The target is a fatty acid-binding protein-like protein from Galleriinae.

Target sequence: MDQYLGKKYKLKCSENLDEFLKSLGIGFLSRKAAAAVSPVCELTRDEDGTYTYIFSTPIRTLKYVFKLGEEVILERADGAKMKSTFTIEGDDFVQIEVHENGKVSKHVRSFSEDKLVVVSTIEGWDGKAIRTYDRVY

Starting binder sequence: SLRALRRRIREIKKEAKEIYETLEKMLEFLKEAGEYKMYREIKKSKKRLKRLIKRIKTPEDVAEYAEIVEKLAKKLDKMLNYQ

Folding the sequences together gives this model.
């Protein structure tokens, strides 16, 4: 994982993202607004072991700040609160989300030199969403 | 310096191209959703951005770009938080 810290990845395509967001109960306007942007993602770590996951567009930058294994309350893109726990498993950056409605979702972010692939699942939905990012140099 | 200003303007032109694509998508779904007030606001911002980019030259123009982007960010936050 350390070899990918500070590297930037730009969203290029998404599969089943709308269905994943519907399963979370996110409304039409919020889902379309989220789909209208293609963020650049970056994971960094500071000297005290605090991680920052950054989503950047020319319009808006969002950040998740956390320590591995410690639950943190984060704000979803639609403004709802959720509890997240982050772990690293090899080159996979894993996030478990517990939502206000009690549903649990999971994002597995697999880093490589050329790509970042994010697979998202949620309780009660049989599918998976896949977001594919290309490395930005 | 003049070199730093020219570099920032080149960056702004690249950012604006991506912003136009996002705004076009917003205009589509806002019209579909019947959100005509926000539709008109986004359309106005798109026109203002387009005119600015054609004439962007000075530090004051760069500051105007930042103002337009900040307004757009607030509108995007509204749409995301509408639910």
């Amino acid at each position: 994982m350390d070899q990918y810290l500070g590297k930037k990845y730009k969203l290029k395509c998404s599969e089943n993202l709308d269905e994943f967001l519907k399963s979370l109960g996110i409304g039409f306007l919020s889902r379309k607004a989220a789909a209208a942007v293609s963020p650049v993602c970056e994971l960094t770590r500071d000297e005290d072991g605090t991680y920052t996951y950054i989503f950047s567009t020319p319009i808006r930058t969002l950040k998740y700040v956390f320590k591995l294994g410690e639950e943190v309350i984060l704000e979803r893109a639609d403004g709802a609160k959720m509890k997240s726990t982050f772990t690293i498993e090899g080159d996979d950056f894993v996030q478990i989300e517990v939502h206000e409605n009690g549903k649990v979702s999971k994002h597995v972010r697999s880093f490589s030199e050329d790509k970042l692939v994010v697979v998202s699942t949620i309780e009660g939905w049989d599918g998976k969403a896949i977001r594919t990012y290309d490395r930005v140099y | 310096s003049l070199r730093a200003l020219r570099r920032r303007i080149r960056e702004i032109k690249k950012e604006a191209k991506e912003i136009y694509e996002t705004l076009e998508k917003m205009l589509e779904f806002l019209k579909e959703a019947g959100e005509y007030k926000m539709y008109r606001e986004i359309k106005k911002s798109k026109k203002r951005l387009k005119r600015l980019i054609k004439r962007i030259k000075t530090p004051e123009d760069v500051a105007e770009y930042a103002e337009i982007v900040e307004k757009l960010a607030k509108k995007l936050d509204k749409m995301l938080n509408y639910q």

Every structure and effect described here is computed rather than measured.

## Design 1

F29D+Y82M is predicted to weaken binding sharply. In the parent sequence, the best so far, F29 on helix 1 rests against target L29, K32 and A33, and loop residue Y82 also touches L29. The variant cannot be placed reliably, perhaps because aspartate brings charge to a largely nonpolar patch. Both mutations are dropped.

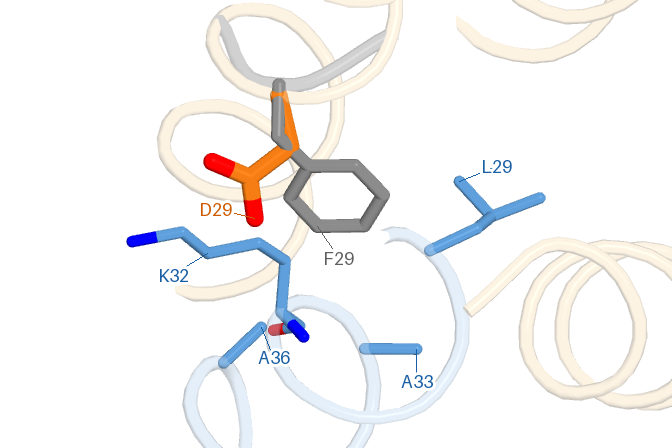
F29D near target L29, K32 and A33, with the old side chain gray, the new one orange and target residues blue. In every panel, a dashed line is a polar contact in that particular model; only those that persist from model to model count as bonds in the text.

## Design 2

A33Q+Q83S seems to diminish affinity greatly in the model. Binder A33 on helix 1 meets target F28, and terminal Q83 touches target G27. Glutamine may be too long or polar beside F28, but the new contacts are uncertain. The parent sequence stays.

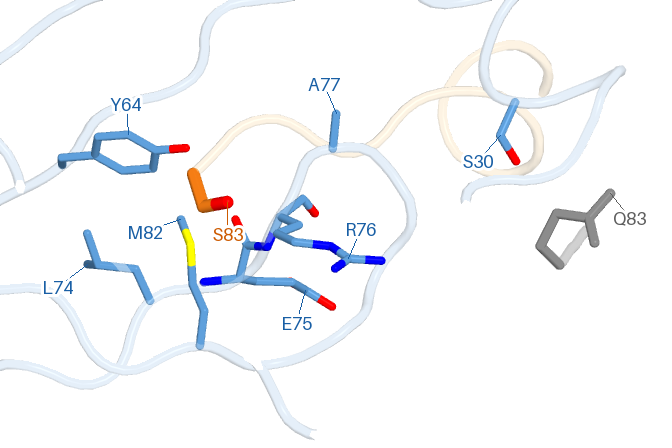
Q83S overlaid on the parent pose, near target S30, R76 and A77.

## Design 3

According to the prediction, F29W+N81H+Y82M makes the binder much worse at holding the target. Tryptophan could crowd target L29, K32 and A33, while replacing loop residue N81 risks its hydrogen bond to the target's G79 backbone. No dependable pose emerges, and the design is discarded.

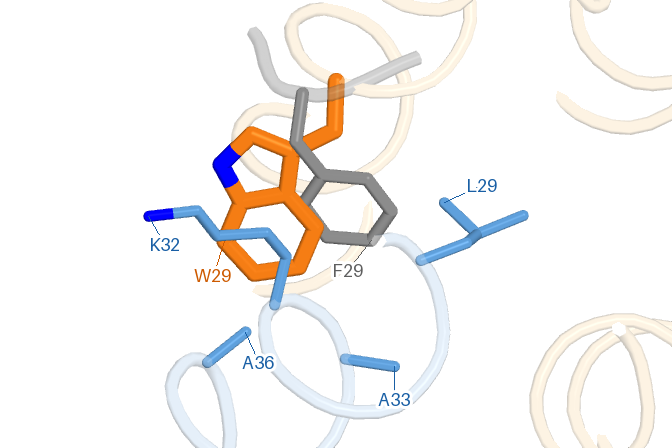
F29W beside target L29, K32 and A33.

## Design 4

For E15W+T22M, the computed change in binding is a large decrease. On helix 1, W15 keeps the contact with target P58 and adds T57. M22 reaches target V37 but loses threonine's hydrogen bond to the A36 backbone.

The binder also shifts, breaking the backbone hydrogen bond from its M79 to target S30, among other changes. The added bulk may disturb more than it secures, and neither mutation is kept.

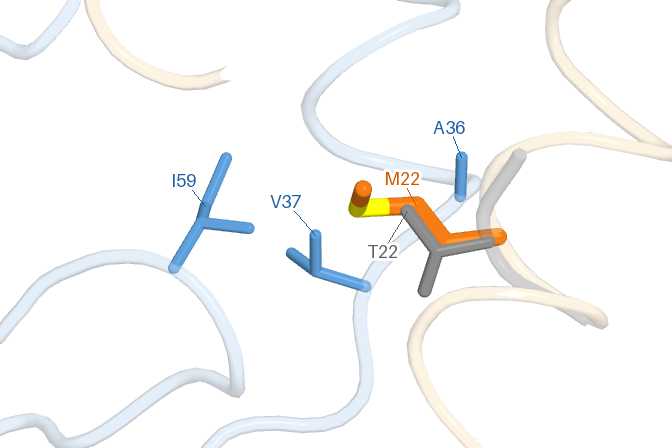
T22M beside target A36, V37 and I59.

## Design 5

Given E15R+L72E+L76W, the variant is expected to fall far short of the parent sequence in binding. E15 lies against target P58, while on helix 3, L72 grazes target I59 and L76 contacts R60. Altered charge or tryptophan's bulk could upset the fit to this loop, though the pose is too uncertain to tell. The design is set aside.

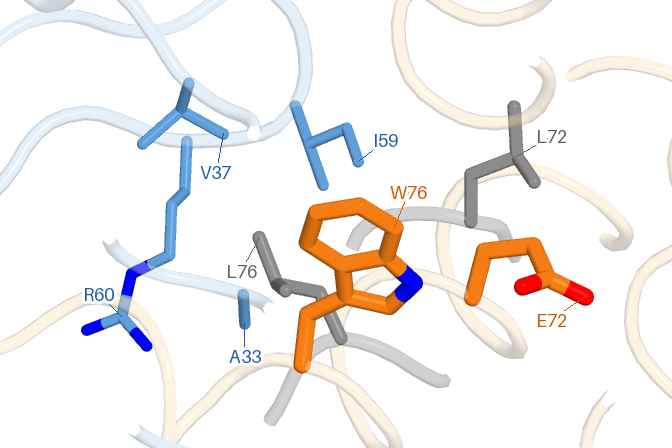
L76W+L72E near target V37, I59 and R60.

## Design 6

E15K+E18D is predicted to leave a much poorer binder, with no clear placement. Both glutamates touch target P58, and E18 forms a salt bridge with target K10. Aspartate keeps the charge but may lack the reach, while lysine adds positive charge nearby. The parent sequence is unchanged.

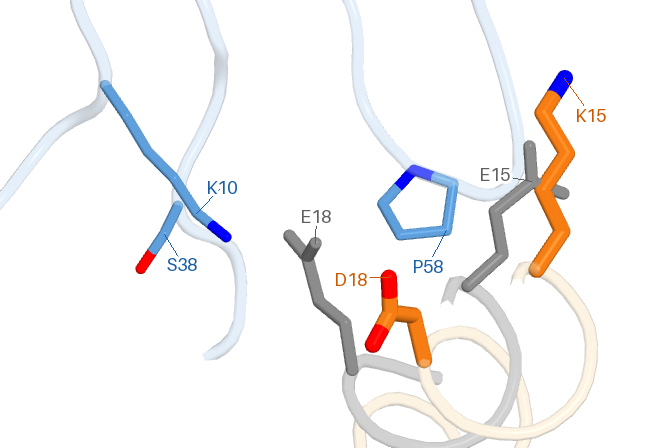
E18D+E15K near target K10, S38 and P58.

## Design 7

With S1G+F29A+N81V, predicted binding improves. Position 1 has no lasting target contact either way. A29 retains only target K32, and V81 trades the hydrogen bond to target G79 for a light touch on D78.

The binder shifts, bringing its M26 against target A33 and A36 and its L30 against target L29, while giving up some contacts with I59 and R60. Removing the ring plausibly lets helix 1 settle differently, although no mutation is tested alone. This becomes the parent sequence.

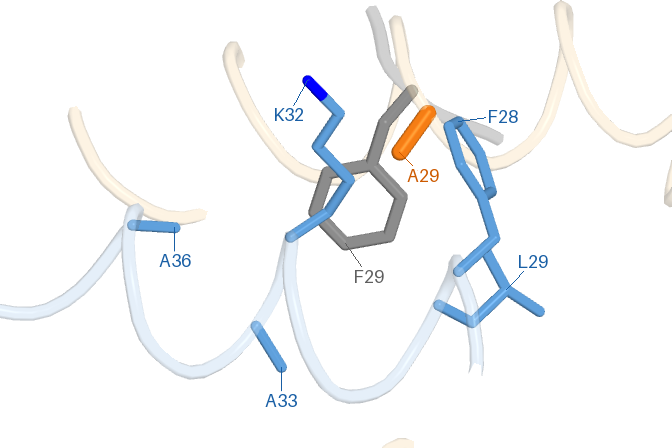
F29A beside target F28, L29, K32 and A33.

## Design 8

E18K+D77A+V81I appears to cut modelled affinity steeply. It removes the acidic partners of both salt bridges, E18 to target K10 and D77, on helix 3, to target R60. That probably matters more than enlarging V81 beside target D78, but there is no reliable pose to check. The mutations are dropped.

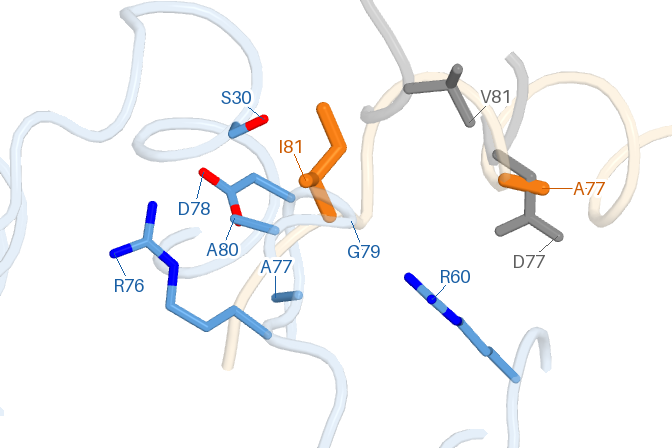
V81I+D77A overlaid on the parent pose, near target R60, A77 and D78.

## Design 9

The model finds that D77W+Q83Y makes the binder far worse at holding the target. W77 still touches target R60 but cannot form a salt bridge. Y83 reaches target I26, where glutamine had no stable partner, and binder I19 loses target I59. The aromatic contacts seem a poor exchange for the charge pair, and the parent sequence stays.

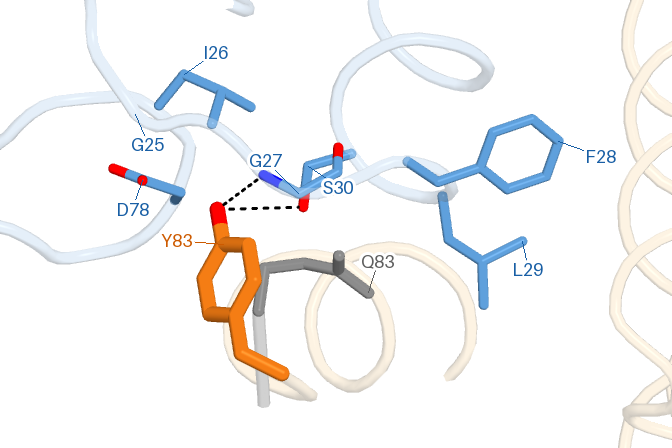
Q83Y near target I26, G27 and F28.

## Design 10

The predicted effect of A29I+E32F+L80I is a large drop in binding. Binder A29 and E32 meet target K32 and F28, and loop residue L80 now leans on target R60. Larger side chains may crowd the target helix, but the uncertain pose leaves the cause open. None is kept.

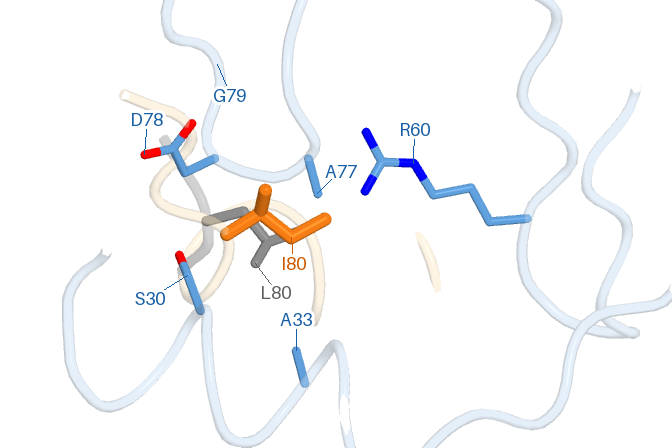
L80I overlaid on the parent pose, near target S30, A33 and R60.

## Design 11

Carrying L30K+A33V+A73W, the variant is expected to bind far less well than the parent sequence. Binder L30 touches target L29, binder A33 meets F28 and L29, and A73 on helix 3 contacts target I59. Charge or bulk could spoil these nonpolar contacts. The variant finds no convincing placement and is discarded.

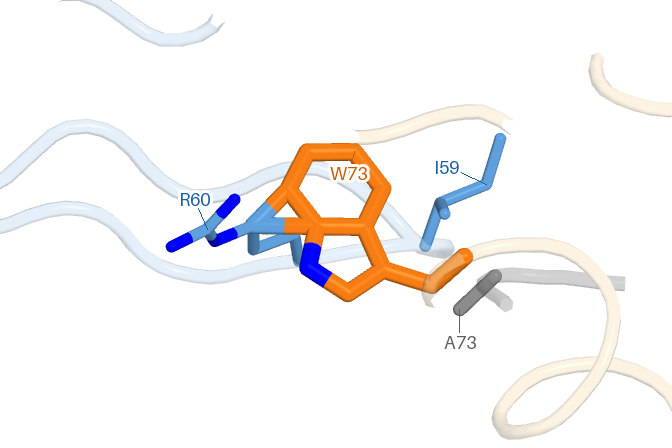
A73W beside target I59 and R60.

## Design 12

E15Q+E18S+A29D yields a much poorer binder in the prediction. Serine cannot maintain the salt bridge to target K10, and the side chains by target P58 lose their charge. Aspartate might seem a match for target K32, but it also adjoins nonpolar residues. The pose is unresolved, and the parent sequence stays.

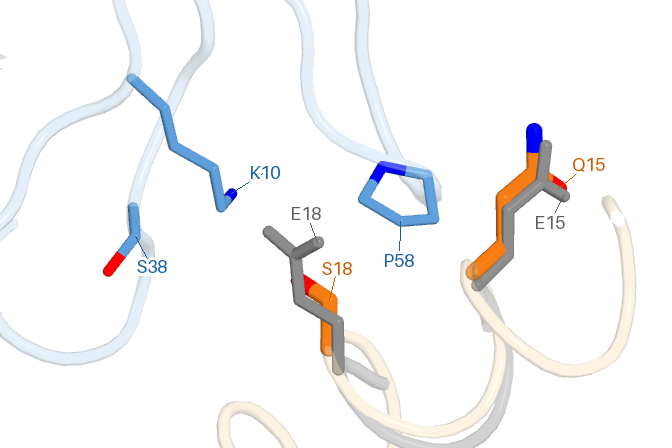
E18S+E15Q overlaid on the parent pose, near target K10 and P58.

## Design 13

With K25E+A29Q, predicted binding deteriorates badly. On helix 1, K25 lies against target A36, probably through its hydrocarbon stem, and A29 meets target K32. Glutamate reverses the charge and glutamine adds polar bulk, but no trustworthy pose shows which matters. Both are dropped.

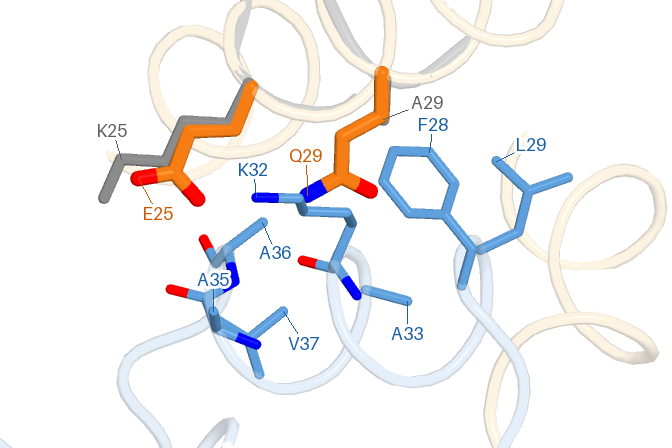
A29Q+K25E overlaid on the parent pose, near target K32, A35 and A36.

## Design 14

T22I+L80F seems to enhance affinity in the model. I22 gives up the hydrogen bond to target A36 but keeps touching it and adds V37. Where L80 met only target R60, F80 also covers A33, V37 and I59, and hydrogen-bonds to R60 through its backbone.

Elsewhere, binder V69, V81 and Q83 gain target I59, I26 and F55 respectively, while M26 loses A36 and A73 loses I59. Fuller nonpolar packing around V37 is a likely reason, with credit belonging to the pair. This is the new parent sequence.

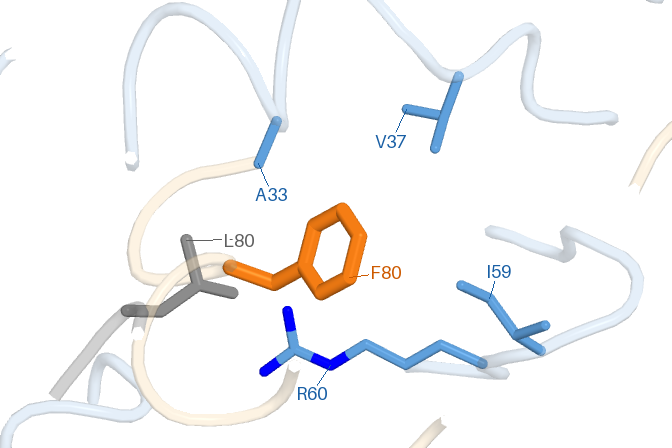
L80F among target A33, V37, I59 and R60, with the old binder overlaid on the new pose.

## Design 15

According to the prediction, E18M+L30R greatly loosens the binder's hold. Methionine cannot pair with the charge of target K10, and arginine replaces the leucine against hydrophobic target L29. Either could explain why no firm pose appears. The parent sequence is retained.

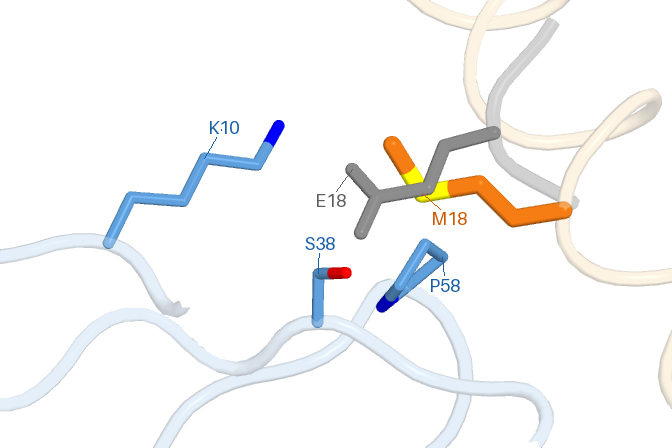
E18M near target K10, S38 and P58.

## Design 16

For K25Y+A33E, computed binding decreases sharply. Y25 extends the contact with target A36 to K32 and A35, while E33 still meets target F28 and L29, now with a charge. Binder I22 gains target I59, but V69 loses it, and F80 loses its hydrogen bond to target R60. Burying glutamate may be costly, and the design is not kept.

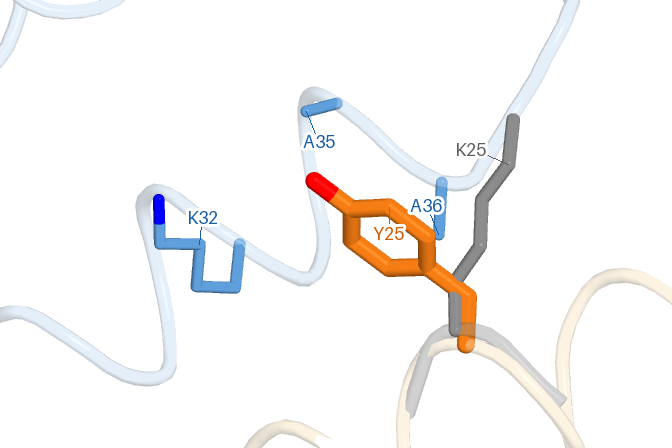
K25Y beside target K32, A35 and A36.

## What the predictions favor

The best sequence is design 14, which carries S1G+T22I+F29A+L80F+N81V and is predicted to bind far better than the start.

Final binder sequence: GLRALRRRIREIKKEAKEIYEILEKMLEALKEAGEYKMYREIKKSKKRLKRLIKRIKTPEDVAEYAEIVEKLAKKLDKMFVYQ

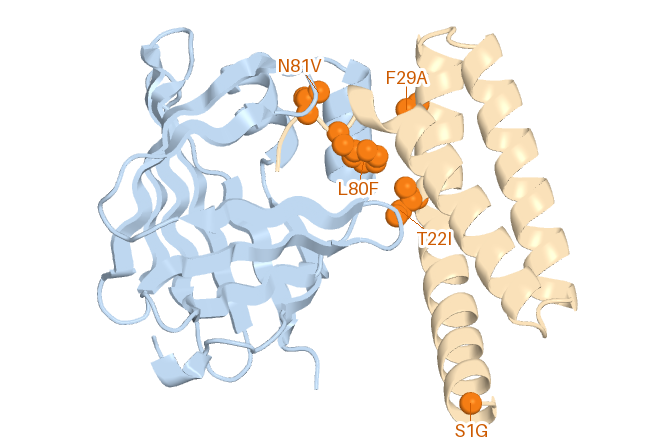
The final complex, with the target pale blue, the binder pale orange and side chains that differ from the start as orange spheres.

The predictions favor a mostly nonpolar helix 1 face along target residues 28–37, with alanines at binder positions 29 and 33 and hydrophobic I22, M26 and L30. Binder I19 and V69 meet target I59, and aromatic F80 spans target A33, V37, I59 and R60.

In the binder's tail, V81 contacts target I26 and D78. Y82 sits among target F20, L21, L24 and M82 and hydrogen-bonds to E97 and H107, a setting suited to a ring with a polar tip. Acidic binder residues E18 and D77 pair with target K10 and R60.

The models argue against disturbing those salt bridges, putting charge at position 30, or growing the alanines at 29 and 33. Because every mutation is tested alongside others, these preferences remain inferences.